# Side-chain edits at the interface between a minibinder and LexA

The target is the LexA repressor of Lacticaseibacillus casei.

Target sequence: MPTQASQKRWKQILQSIYDAIEDHGYPPTVREIGKSVGLSSSSTVAAYLEKLLAAGLIAKDPAKPRTLEVTSAGRDFIGVQDHGIPIVGTVAAGVPITAIENIDDYFPVPDDLPYAADELFMLRVQGNSMIKIGILDGDQIIVKKQNDAENGQIVVAMTEEDEATVKRFYKEKNGIRLHPENDSMDDMFFPDVTILGIVVSLYRPALV

Starting binder sequence: MNRLWIKIVVAAIRISNLKEQIRYLQRRGGPGAGEEIRELERKLRETRKQLRRALRRLRRAQRRRRRRRRRRRRRHQ

The two are predicted to dock like this:
């Protein structure tokens, strides 16, 4: 158990690591941590990092050598709560999406999905482009964050017009084909698209 | 990278919704449609600016990750 003075330092350093990973996708250097918390000595920062490792508040990722992660215990130590899957596109009739930047709505990760909450986001489907496979207007889809897809996967993609869309993804010789599952709609063709994730599950909050 | 990814997704969804609202008002017409379209177009421009900023930051983060991997490989050669 660290002293109260050491706990304050531990929290400052741990918060710096957590924020850097959240903002940039990789941990900060020892020098960056020192600058962030007002420690000029890199050896002092390194000593704190060894103590955080030993206490189980950070860990080295075995799948990504030379990277650090903040553990569940580390998040608890600085007071970060895992609220579940963020619902990023909740549309009530006429409500602007601007309220979504304060994400207050979360959905618990279903036990049978092999993903952590921080790999996922959830959005409400608008429109009928996927009705042939049973995804209806108003349904909520659970999306796994990734920037690639395989043929036939249902993706959330951003077009060159900056629009998000839900379609089947096909990589072809001369570009990308986005296929709606709706017989009254045509395939869309693009030189490239930005994959925002793949659809892994569906939740229908109400049956009518 | 989590905050950045979510910002990009939120922005793309907002752009889609704003464009659909504009298209609806253009088809419907009527009194006040022009003013509503102008307001939505202002929001669209602002949201696109936010999206481009977030994408630039994501691409920088991805390039930094690749650079750090190359430096590690050179060190071990």
């Amino acid at each position: 158990m660290p002293t109260q003075a050491s706990q304050k330092r531990w929290k400052q350093i741990l918060q710096s690591i957590y924020d850097a990973i959240e903002d940039h996708g990789y941990p900060p250097t020892v020098r960056e941590i020192g600058k962030s918390v007002g420690l000029s000595s890199s050896s002092t920062v390194a000593a704190y990092l060894e103590k955080l490792l030993a206490a189980g508040l950070i860990a080295k990722d075995p799948a990504k050598p030379r990277t650090l992660e903040v553990t569940s215990a580390g998040r608890d130590f600085i007071g970060v709560q895992d609220h579940g899957i963020p619902i990023v596109g909740t549309v009530a009739a006429g409500v602007p999406i601007t309220a979504i930047e304060n994400i207050d709505d979360y959905f618990p990760v279903p036990d049978d999905l092999p993903y952590a909450a921080d790999e996922l986001f959830m959005l409400r489907v608008q429109g009928n482009s996927m009705i042939k496979i049973g995804i209806l207007d108003g349904d909520q889809i659970i999306v796994k964050k990734q920037n690639d897809a395989e043929n036939g996967q249902i993706v959330v993609a951003m077009t060159e017009e900056d629009e998000a869309t839900v379609k089947r993804f096909y990589k072809e010789k001369n570009g990308i084909r986005l296929h709606p599952e709706n017989d009254s709609m045509d395939d869309m063709f693009f030189p490239d698209v930005t994959i925002l994730g793949i659809v892994v599950s569906l939740y229908r909050p109400a049956l009518v | 990278m989590n905050r950045l990814w979510i910002k990009i997704v939120v922005a793309a969804i907002r752009i889609s919704n704003l464009k659909e609202q504009i298209r609806y008002l253009q088809r419907r017409g009527g009194p006040g449609a022009g003013e509503e379209i102008r307001e939505l177009e202002r929001k669209l421009r602002e949201t696109r600016k936010q999206l481009r900023r977030a994408l630039r930051r994501l691409r920088r983060a991805q390039r930094r990750r690749r650079r750090r991997r190359r430096r590690r490989r050179r060190r071990h050669q």

All structures here are computed, and every effect on binding is a prediction drawn from them rather than a measurement.

## The first helix and its neighbours

The first variant carries the binder edits W5E, S16Y, Q50R and R64I, and its predicted effect on binding is strongly unfavorable. In the starting design, W5 of the first helix lies against target K145, Q146, N147 and L196 and hydrogen-bonds to the L196 backbone. Binder S16 bonds to the backbone of target A164, and binder R64 rests on target Y26. The variant cannot be placed reliably, so no single edit can be blamed, although glutamate seems a poor substitute for a broad aromatic ring.

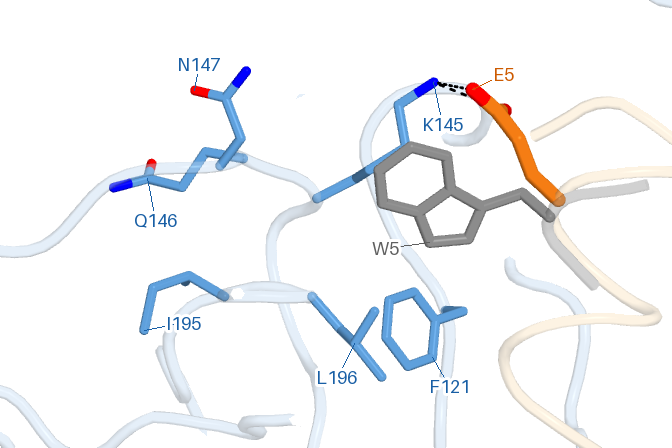
W5E near target K145, Q146, N147 and L196, with the old side chain in gray, the new one in orange and target residues in blue. In every panel, a dashed line is a polar contact in that particular model; the description keeps to bonds found in a majority of the models.

Modeling suggests that, with R3N, A12W and R23K, the binder loses affinity. Binder R3 originally forms salt bridges with target D19 and D23, A12 sits against target M158 and A164, and R23 pairs with target E163. The new pose is again uncertain. Tryptophan may be too large for the space alanine occupies, but this remains an inference.

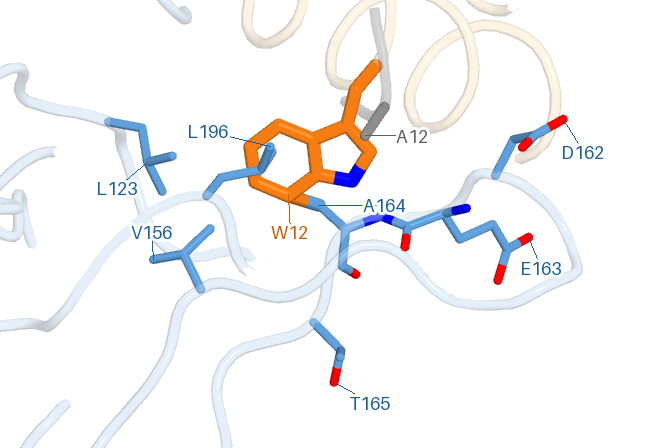
A12W amid target L123, V156, D162, E163 and A164.

Benchmarked against the incumbent, still the starting design, K7L ranks higher for predicted binding. The lysine has no stable partner, whereas leucine reaches target I97, and binder V10 also gains contact with I97 and N102. A nonpolar side chain plausibly suits this hydrophobic spot better than a charged one. K7L is carried forward.

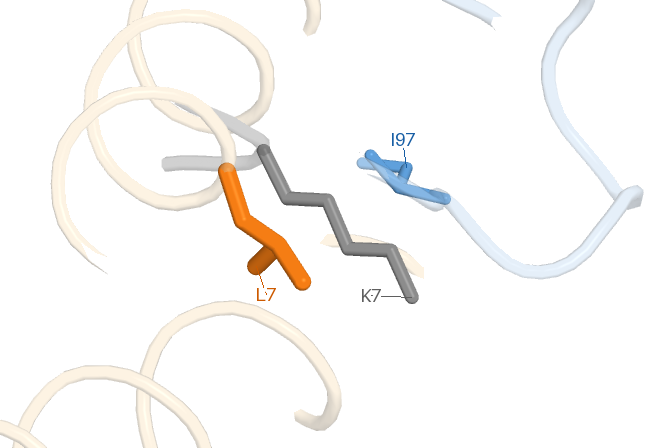
K7L beside target I97.

For R66N in the binder's second helix, the computed verdict on binding is steady. The arginine only grazes target N147 and the asparagine makes no lasting contact, so little appears to be at stake. The incumbent stays.

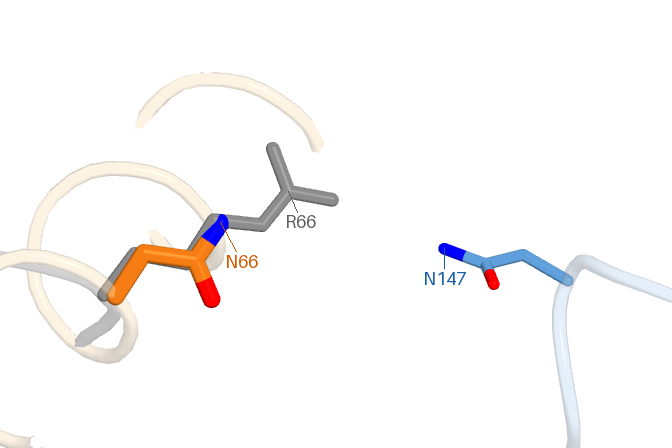
Binder edit R66N near target N147.

The variant with R3K, A12L and R75H is predicted to be a weaker binder than the incumbent. Binder K3 keeps the salt bridge to target D23 but not to D19, while H75 in the tail gives up only glancing contacts. Binder L12 still meets target M158 and A164 and adds D162, yet its neighbours lose ground: V9 leaves target L196, I13 leaves L123, and S16 loses its bond to A164. The larger residue may prop the helix away from the surface.

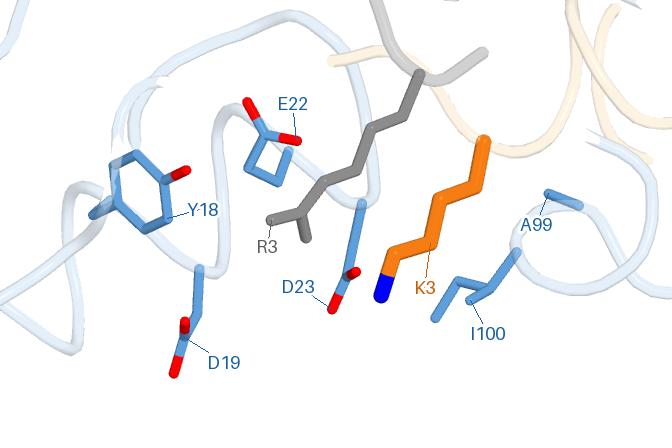
R3K near target D19, E22 and D23.

## The hydrophobic patch and its margins

With V9F, S16Y, R23M and R72M, interaction with the target is expected to be strongly disfavoured. Binder F9 retains valine's contacts with target F121, L123 and L196 and adds V156, but binder W5 loses its bond to the L196 backbone. Binder Y16 forfeits serine's bond to target A164, M23 cannot form arginine's salt bridge with E163, and M72 has no partner. S16Y occurs in both large predicted losses so far, suggesting poor tolerance of bulk there, although it is never tested alone.

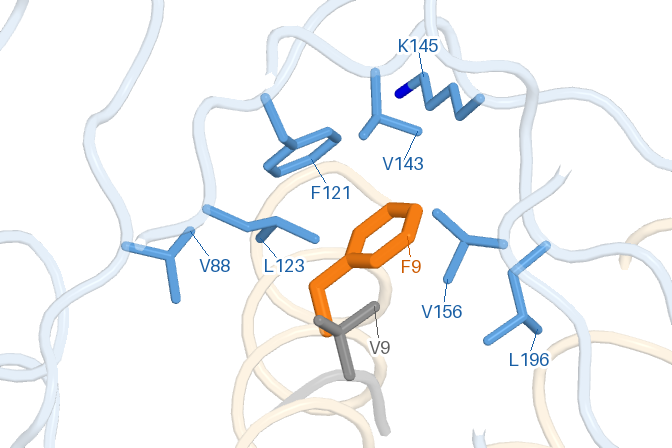
V9F among target F121, L123, V156 and L196.

The predicted effect of L51F, R57A and A61S, all in the second helix, is neutral. Binder F51 keeps leucine's contact with target M158 but loses D162, and A57 drops a marginal contact with target H24. Binder S61 trades packing against target G25 for a hydrogen bond to the H24 backbone. These exchanges may simply balance, and none is retained.

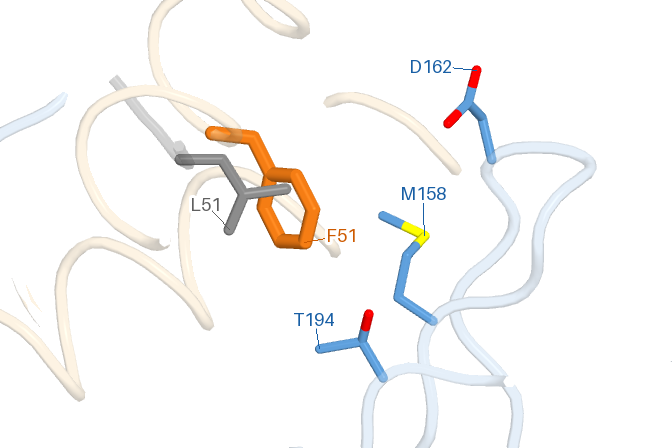
L51F near target M158 and D162.

Upon V9I and L18Y, modeling suggests that the binder loses affinity. Binder I9 gains target V88 but loses L123, while binder I6 slips off V88 and F121 and I13 leaves L123. Binder Y18 only brushes target A93, against which leucine had packed. As with phenylalanine, enlarging position 9 seems to disturb neighbouring contacts, though L18Y may share responsibility.

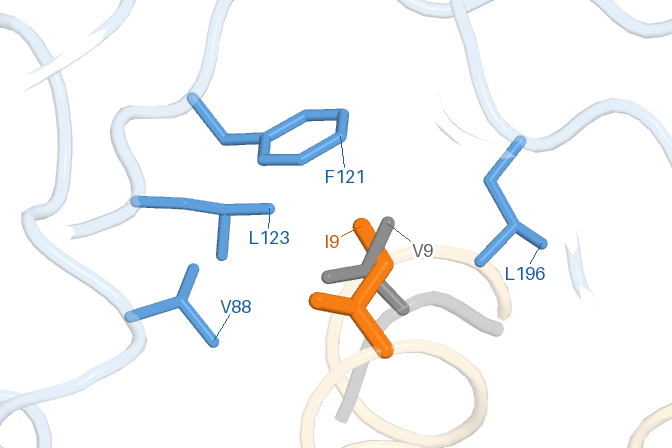
V9I among target V88, F121, L123 and L196.

## The second helix and the acidic turn

Set against the incumbent, the variant with I13L and R68Y ranks higher for computed binding. Binder L13 meets target L123 just as isoleucine does. The more visible change is late in the second helix, where R68 rests on target T67 and Y68 instead lies against Y26 and P27. Aromatic rings pack well against both tyrosine and proline, which may explain the gain, though the edits are not separated. Both join K7L in the incumbent.

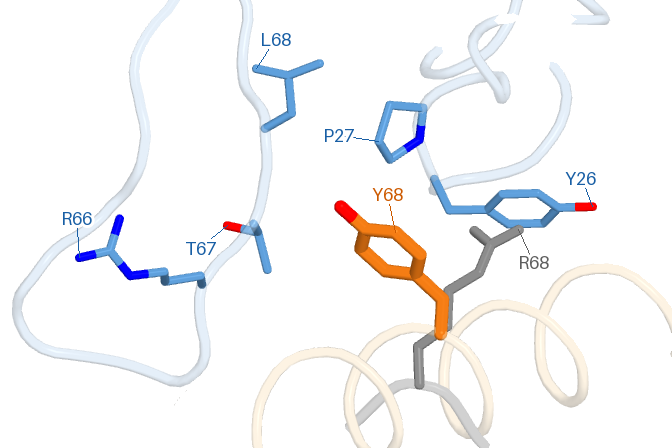
R68Y near target Y26, P27 and T67, with the old binder laid onto the new pose.

The predicted binding verdict for I15V, K19R and R71G is an improvement. Binder V15 keeps contact with target D162 and adds E163. Binder R19 reproduces lysine's salt bridges to target E161 and E163 and its bond to the E161 backbone, preserving a positive charge beside this acidic turn. Position 71 has no stable partner before or after. Such similar contacts do not clearly explain the gain. All three edits are carried forward.

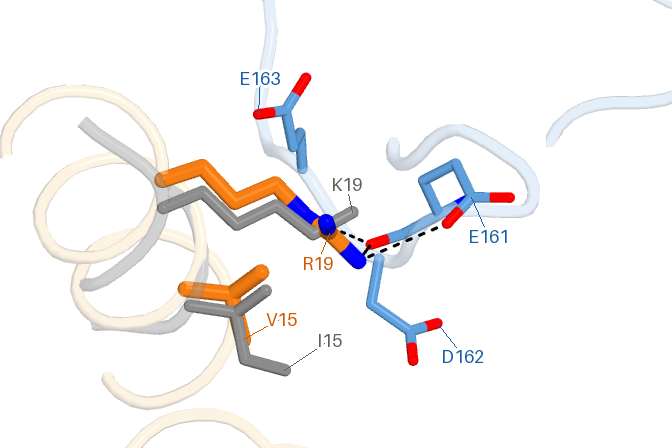
K19R and I15V beside target E161, D162 and E163.

The variant with A11L and R72L is predicted to bind about as well as the incumbent. Binder L11 packs against target I97, which alanine hardly reaches, but binder R14 loses its bond to the backbone of target V95. In the tail, L72 rests on target R66 as the arginine does. The added packing brings no evident net benefit, and the incumbent stands.

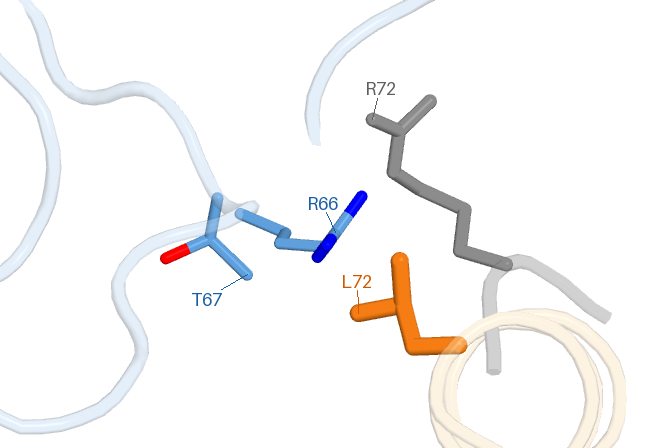
Binder edit R72L near target R66 and T67.

## The first helix and the loops around target V91

Under W5A, I6M and R19Y, interaction with the target is expected to be disfavoured. Binder A5 loses tryptophan's contacts with target Q146 and L196 and scarcely reaches K145. Binder M6 keeps target F121 but exchanges V88 for P86 and I100. Binder Y19 still lies against target E161 and E163, without the salt bridges or the backbone bond. The lost ring and lost charge are both plausible causes.

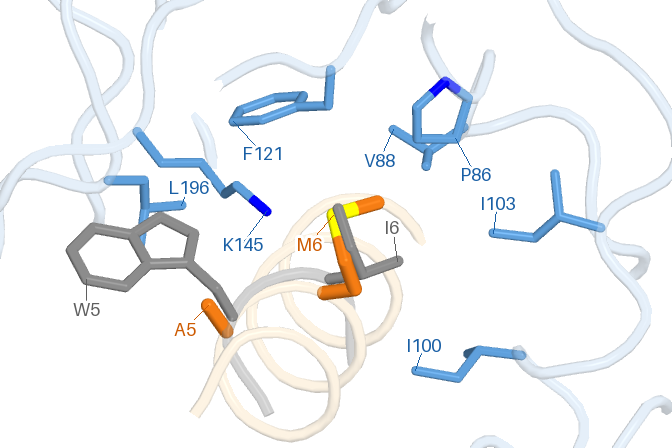
I6M and W5A near target P86, V88, F121, K145 and L196.

The effect of V10R, A11L, R14T and L51A is predicted to be favorable. Binder V10 packs against target I97 and N102, whereas R10 lies along V88 and V91 and hydrogen-bonds to the backbones of G89, I100 and N102. Arginine suits such a site because its long stem can cover nonpolar residues while its tip donates bonds to backbone carbonyls. Binder T14 packs against target V91 and bonds to its backbone, replacing arginine's contacts with V95 and I97. Binder L11 makes only light contact, A51 largely withdraws from target M158, and R23 loses its salt bridge to E163. The new backbone bonds probably outweigh these losses, though no edit is isolated. All four enter the incumbent.

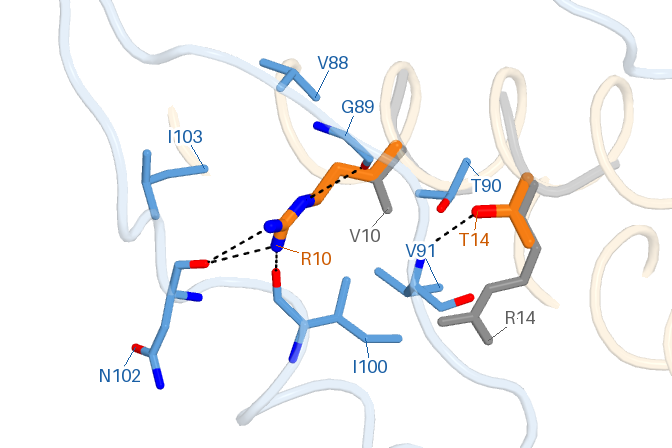
V10R and R14T near target V88, G89, V91, I100 and N102.

## The surface from target D19 to P27

Modeling suggests that the binder retains its affinity with R3K, R65A and R75H. Binder K3 loses the salt bridges to target D19 and D23, A65 keeps contact with target G25 without bonding to its backbone, and H75 picks up target T29. The incumbent is unchanged. Since R3K and R75H are tolerated here, A12L becomes the likelier cause of their earlier predicted loss, albeit on a different background.

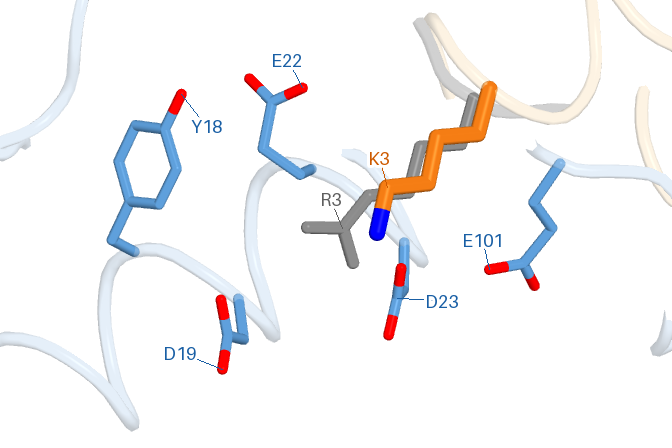
R3K near target D19, E22 and D23.

Benchmarked against the incumbent, R3K with R59Q ranks about equally for predicted binding. Binder K3 again gives up its salt bridges, and Q59 loses arginine's hydrogen bond to target T194. These polar contacts appear dispensable, perhaps because water competes for them. Neither edit is kept.

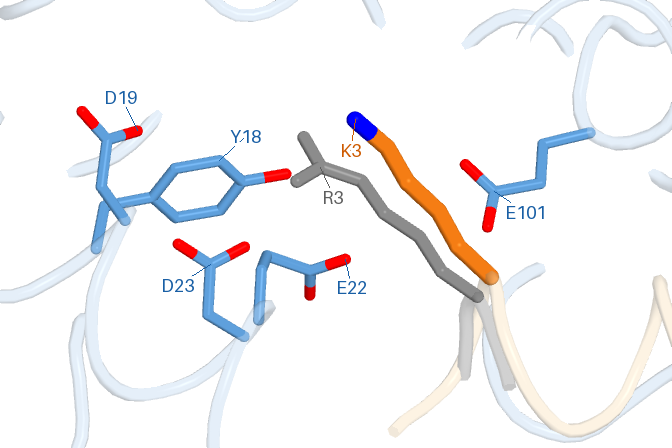
R3K beside target Y18, D19, E22 and D23.

For R65A and R69Y, the computed verdict on binding is steady. Binder Y69 removes the like-charge pairing of arginine with target K64, packs against Y26 and T67, and bonds to the G25 backbone. However, binder A65 gives up its own bond to G25, and binder Y68 leaves T67. Contacts seem to be redistributed rather than added, and the incumbent remains.

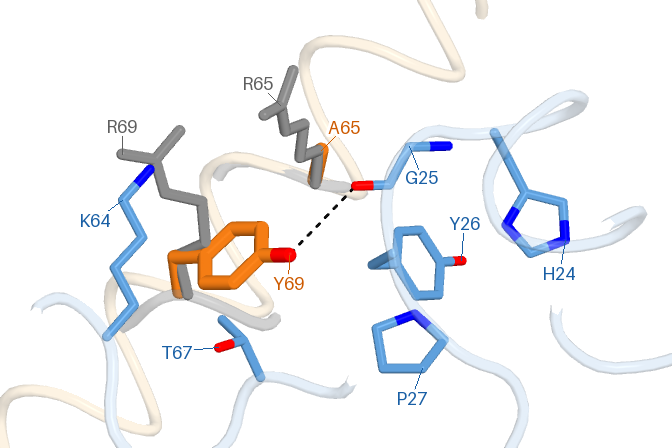
R69Y and R65A near target G25, Y26, K64 and T67.

## What the target asks of a binder

The best design carries K7L, V10R, A11L, I13L, R14T, I15V, K19R, L51A, R68Y and R71G. It has a confidently modelled interface and is predicted to bind far better than the starting design.

Final binder sequence: MNRLWILIVRLALTVSNLREQIRYLQRRGGPGAGEEIRELERKLRETRKQARRALRRLRRAQRRRRRYRRGRRRRHQ

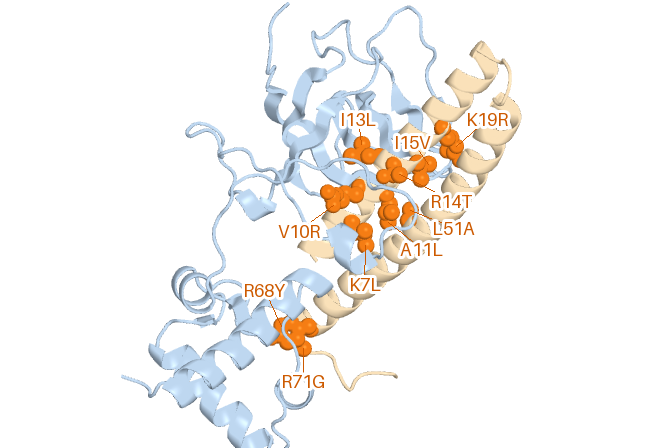
The whole final complex, with the target in pale blue, the binder in pale orange and side chains that differ from the start as orange spheres.

The predictions favor a binder whose first helix carries most of the interface. They favor tryptophan at binder position 5, against target K145 and L196, and aliphatic residues at 6, 9 and 13, over target V88, F121 and L123. Leucine at binder position 7, facing target I97, is the only predicted gain traced to a single edit.

Around this core, the predictions favor arginine at binder position 10 and threonine at 14 to engage the target's loop backbone, a positive charge at 19 for target E161 and E163, and tyrosine at 68 against target Y26 and P27. The salt bridges of binder R3 and the hydrogen bonds of R59 and R65 appear to matter less.

The changes to avoid are enlarging binder V9, A12 or S16, replacing W5 with a small or acidic residue, and removing the charge at 19. Each appears only in variants predicted to bind more weakly, though always alongside other edits.